The target, a chorismate mutase domain-containing protein from the Patescibacteria group: MNLKLSTKNMIKTKSELLDEIYNTVHEEIIRMEIAMATLADVPDDKVIETVVKKSPLGAREENLTKKDILARYSEDIKKREKVLKIIKSMLNKEL

The starting design, an 83-residue minibinder: SSSSERAQIRILLSSLEEIKDSQSYARPRVIIRLIRRKEREEEEESEEEEEEEEEELKRRLDEAEKRQDRRMLSLVKQLKALA

In silico complex, binder last:
């Protein structure tokens, strides 16, 4: 089964391609949700990461708290959920 | 493909580009580092062993992220061929 799919990897139906994109994006959501869950017992205001934002005018440090990290994960998840809804709509029209 | 189908594909491609452009700097490897820091506080492991383990984990995560990026790029290329 998998060997036949490997030999046909250059020729996919539209539905097969959409399914693969769906699964790939869904896996990304799952990883983000797991990451958010591991932060559950961390205080909201704890600085988790410091990033340096560079520009032609200089470098600026930005401290990211747990709250900041969770907000960014949530935004990334929402964008991916939009992609999943689009794919589902396309797949439903093919049925 | 029909003009409605091509329009749907273009909408999907636009949404996939939005994901790429907004990818968060709060990646899973940051969370894994926090898990190891919490475990270290409970077990009191040596700092040298922790640095070596963290570097290896970062390398493995960087490789996994590159593979995922290549997979998504391949899928996007195939989707563009339908548009």

The site is mostly helical. Binder helix 1 lies against target V83, I86, I87 and M90, helix 2 against L39, I48 and Y73, and helix 3 against L17, I21 and T24. All structures and binding outcomes here are computed, not measured. Each variant mutates the incumbent, the best binder so far.

## Variant 1

With E to D at position 18 and A to L at position 26, predicted binding resembles the incumbent's. The shorter D18 loses the salt bridge to target K82, and L26 trades contact with target Y73 for R72. New contacts elsewhere may compensate.

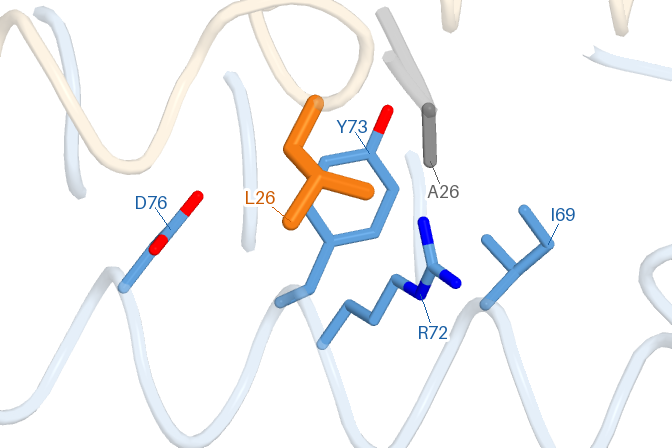
A to L at position 26 near target R72 and Y73, with the old side chain gray, the new orange and target residues blue. In every panel, a dashed line is a polar contact in that particular model; a bond that most other predictions lack is treated as absent in the text.

## Variant 2

Mutating E to V at position 5 and R to I at position 27 reduces predicted affinity. I27 gains packing against target Y73, but valine cannot keep the salt bridge to target K14, which may be the greater effect.

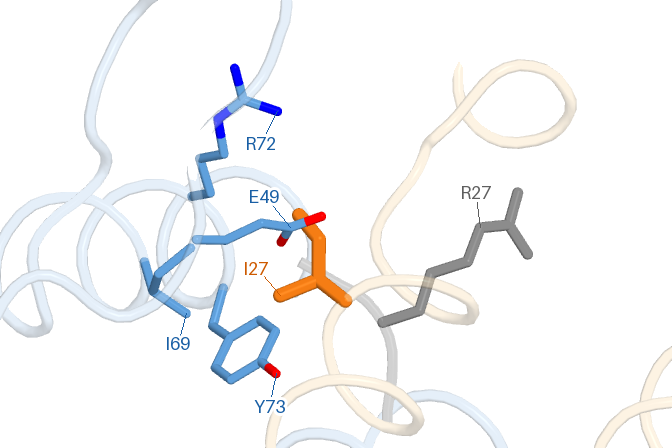
R to I at position 27, near target R72 and Y73.

## Variant 3

Carrying R to N at position 27 and L to I at position 34, the modelled complex appears as stable as the incumbent's. Residue 27 still only grazes target Y73, and isoleucine preserves leucine's hydrophobic contact with target I48.

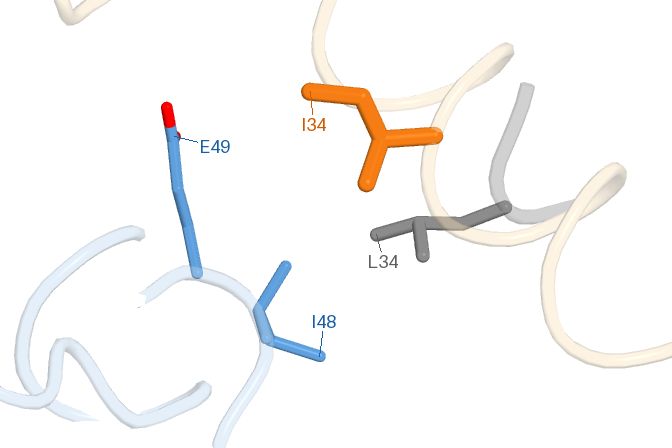
L to I at position 34 near target I48 and E49, with the old binder overlaid on the new pose.

## Variant 4

The variant with A to N at position 26 and I to V at position 31 is predicted to bind about as strongly as the incumbent. N26 touches target Y73 without the former backbone hydrogen bond, and V31 loses hold of target A35, L39 and Y73. The contacts do not explain why this is tolerated.

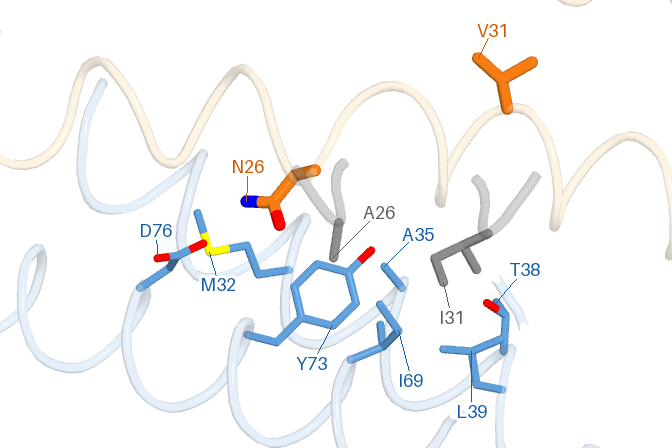
A to N at position 26 and I to V at position 31, near target A35, L39 and Y73.

## Variant 5

The mutations are L to F at position 34 and L to Y at position 75. Predicted affinity improves, and both carry forward. Where leucine reaches only target I48, F34 also meets L39, V42 and K46. Y75 keeps target L17, E20 and I21 and adds T24. The larger rings plausibly cover more nonpolar surface, though neither is tested alone.

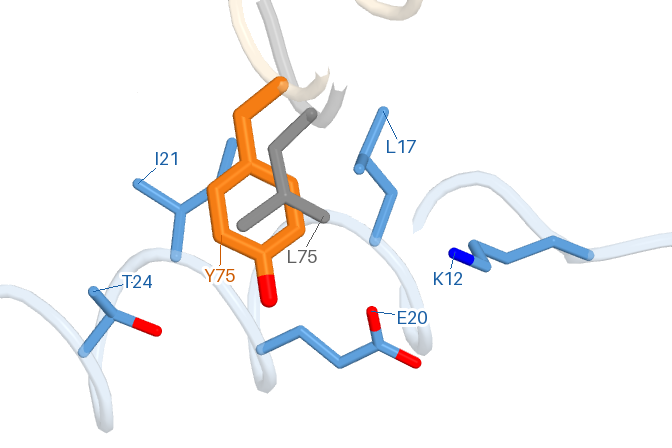
L to Y at position 75, near target L17, E20, I21 and T24.

## Variant 6

With L to F at position 12 and Y to Q at position 25, predicted engagement of the target is far worse than the incumbent's. The binder cannot be placed reliably. In the incumbent, L12 sits against target I86, I87 and M90, and Y25 against V51, L64 and R72. Phenylalanine may crowd the first patch, or glutamine may cover the second poorly.

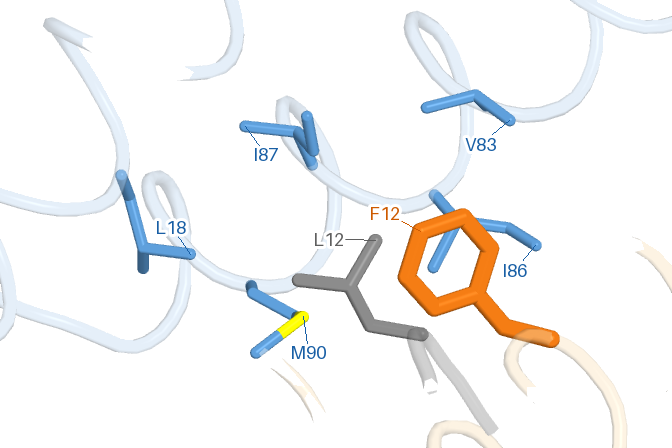
L to F at position 12, near target I86, I87 and M90.

## Variant 7

With Q to I at position 8 and A to I at position 26, predicted binding trails the incumbent's. Both positions keep their partners, target M90 for the first and R72 and Y73 for the second. However, binder I11, L12 and Y25 each lose packing, suggesting that the branched side chains disturb their neighbours.

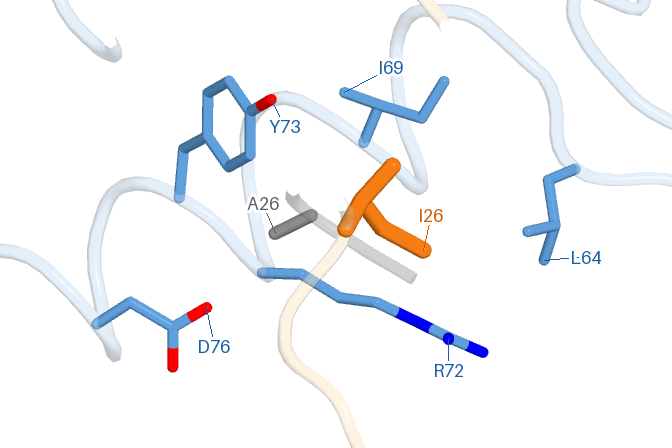
A to I at position 26, near target R72 and Y73.

## Variant 8

Mutating L to A at position 12 and S to T at position 22 lowers predicted affinity. A12 retains target M90 but no longer reaches I86 or I87, while residue 22 shifts its hydrogen bond from target D76 to R80. An underfilled hydrophobic patch is a likely cost.

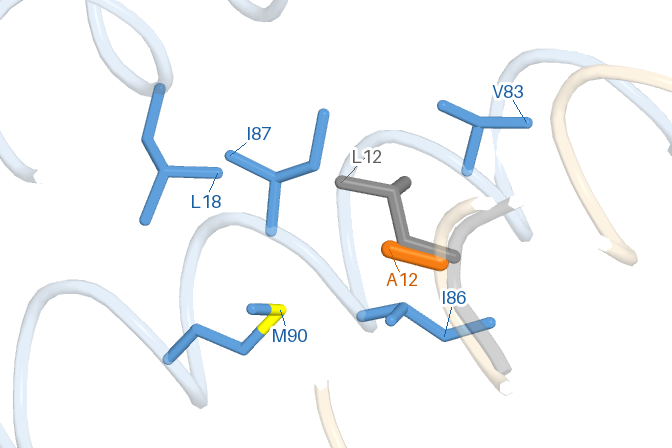
L to A at position 12, near target I86, I87 and M90.

## Variant 9

Carrying S to Y at position 15 and Y to F at position 25, the modelled complex looks about as stable as the incumbent's. Y15 turns marginal contact into packing against target K82, V83 and I86, while F25 keeps target L64 but loses V51 and R72. Gain and loss may cancel.

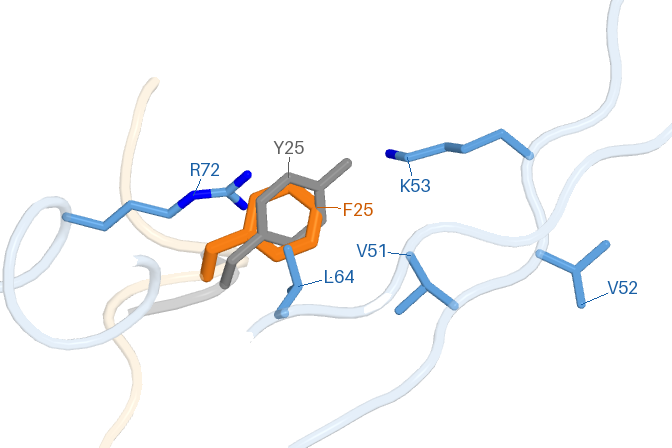
Y to F at position 25, near target V51, L64 and R72.

## Variant 10

The variant with Y to T at position 75 and Q to T at position 78 is expected to bind far less strongly than the incumbent. No dependable arrangement emerges. Threonine is probably too short to replace Y75 across target L17, E20, I21 and T24, or to reproduce the hydrogen bond from Q78 to target K12.

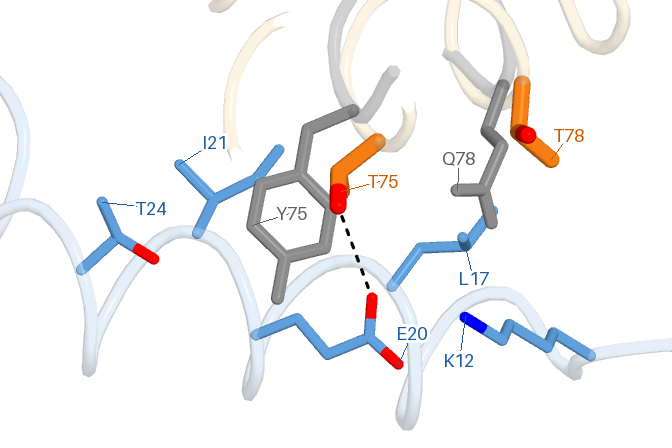
Y to T at position 75 and Q to T at position 78, near target K12, L17 and I21.

## Variant 11

The mutations are E to L at position 5 and L to I at position 79. Predicted affinity worsens sharply. L5 forfeits the salt bridge to target K14, and binder E18 loses its bridge to target K82. I79 still touches target L17 and I21, so lost charge pairing is the visible suspect, though isoleucine's shape may also matter.

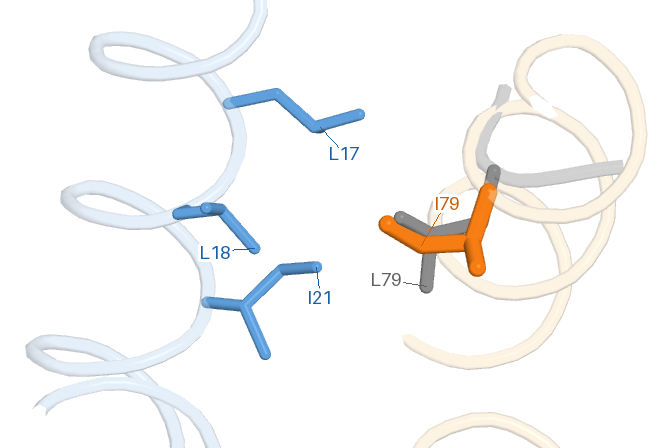
L to I at position 79, near target L17, L18 and I21.

## Variant 12

With L to N at position 12 and K to Q at position 38, modelled engagement is far worse than the incumbent's. The binder's placement is uncertain. Since K38 only brushes target V42, the likelier cause is polar asparagine replacing leucine against nonpolar target I86, I87 and M90.

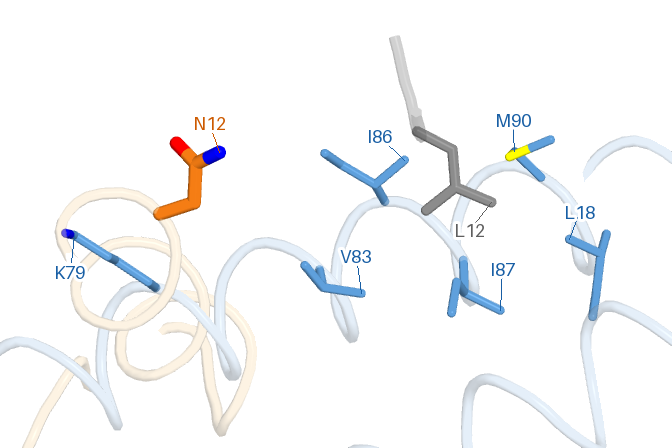
L to N at position 12 near target I86, I87 and M90, with the variant overlaid on the earlier pose.

## Variant 13

With A to V at position 26 and L to H at position 82, predicted binding falls behind the incumbent's. V26 keeps its backbone hydrogen bond but shifts its packing from target R72 and Y73 to L64 and I69. H82 still meets target K14. Packing lost by nearby binder Y25 and L79 may explain the decline.

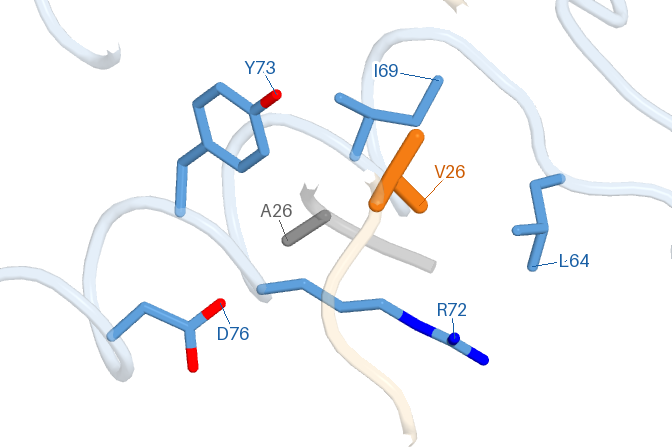
A to V at position 26, near target L64, I69 and Y73.

## Variant 14

Mutating P to M at position 28 and K to R at position 38 enhances predicted affinity, and both carry forward. The old residues hardly contact the target. M28 now makes a backbone hydrogen bond to target Y73, perhaps because replacing proline frees an amide NH, and R38 forms a salt bridge with target D41. Binder S22, S24 and R27 also gain contacts, while I19 and Y25 lose some. Either mutation could drive the improvement.

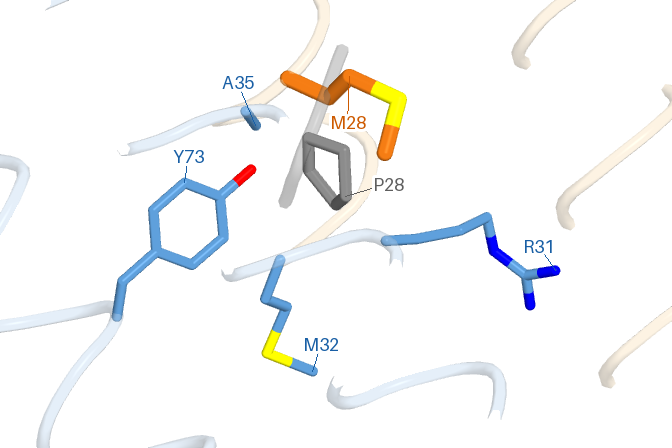
P to M at position 28, near target M32, A35 and Y73.

## Variant 15

Carrying R to K at position 27 and F to V at position 34, the modelled complex appears less stable than the incumbent's. K27 loses target R72 but preserves Y73 packing and the D76 salt bridge. V34 keeps only target L39, so uncovering V42, K46 and I48 is probably the larger cost.

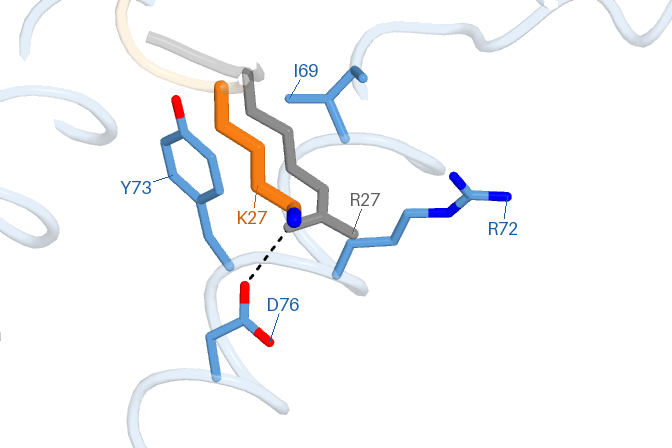
R to K at position 27, near target R72, Y73 and D76.

## Variant 16

The variant with S to P at position 3 and I to A at position 11 is predicted to bind about as strongly as the incumbent. Position 3 has no lasting contact either way. A11 largely withdraws from target I86, possibly offset by binder S15 and I19 settling against target V83.

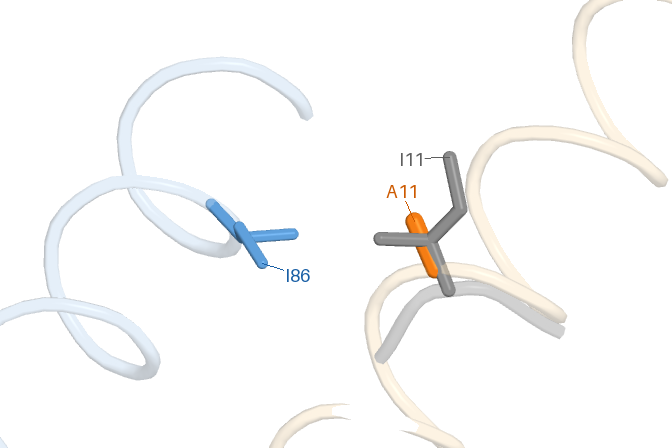
I to A at position 11, near target I86.

## Variant 17

The mutations are F to Y at position 34 and Q to M at position 78. Predicted affinity holds, and the incumbent stays. Y34 covers the same target residues as phenylalanine, and M78 still rests on target L17, suggesting that both are adequate substitutes.

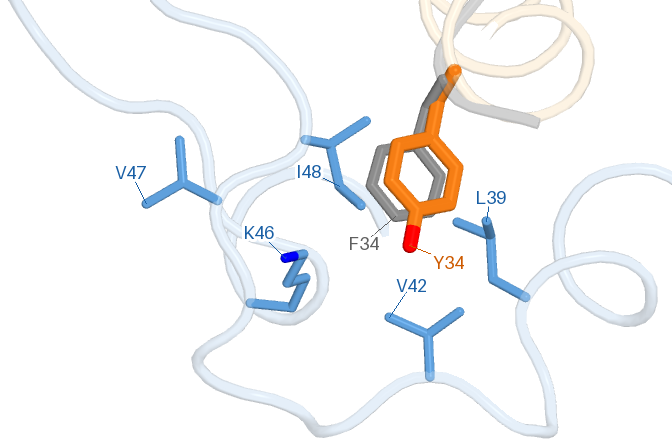
F to Y at position 34, near target L39, V42, K46 and I48.

## Variant 18

With Q to H at position 78 and L to E at position 79, predicted engagement is far worse than the incumbent's. No convincing complex emerges. Both original residues touch target L17, and L79 also meets I21. Burying a charged glutamate there is probably costly, though histidine may contribute.

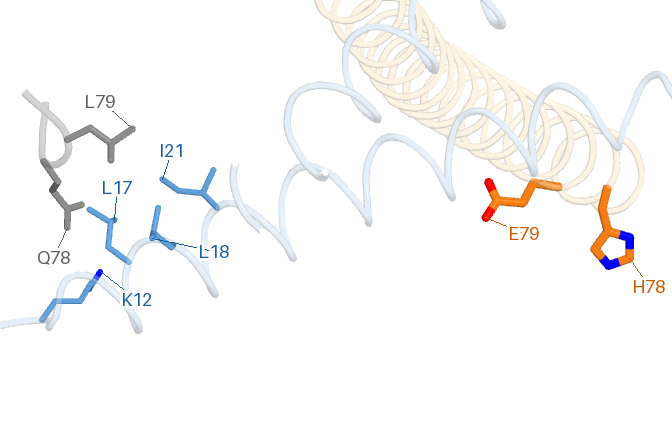
Q to H at position 78 and L to E at position 79 near target L17 and I21, with the variant overlaid on the earlier pose.

## The resulting design

The best design is variant 14, which carries M28, F34, R38 and Y75 and is predicted to bind far better than the start: SSSSERAQIRILLSSLEEIKDSQSYARMRVIIRFIRRREREEEEESEEEEEEEEEELKRRLDEAEKRQDRRMLSYVKQLKALA

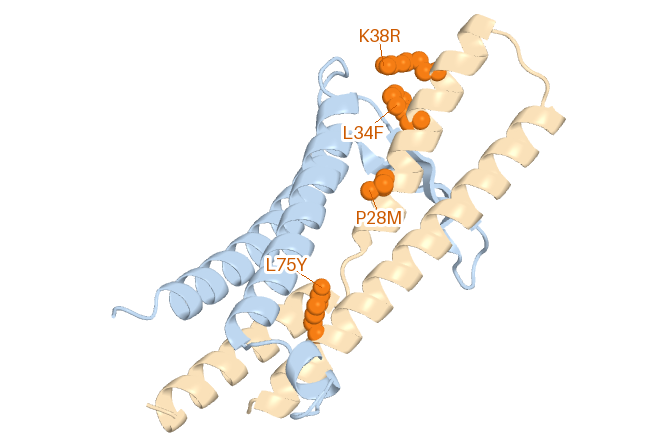
The final complex, with the target pale blue, the binder pale orange and side chains that differ from the start as orange spheres.

Because mutations come in pairs, preferences at single positions are inferences. The predictions favor leucine at binder position 12 against target I86, I87 and M90, an aromatic ring at 34 against target L39, V42 and I48, and tyrosine at 75 with leucine at 79 over target L17 and I21. Around these anchors, they favor glutamate at 5 for target K14, arginine at 38 for target D41, and methionine over proline at 28, where the backbone bonds to target Y73.

They disfavor small, polar or aromatic replacements at 12, smaller side chains at 34 or 75, a nonpolar residue at 5, beta-branching at 26 or 79, and negative charge at 79.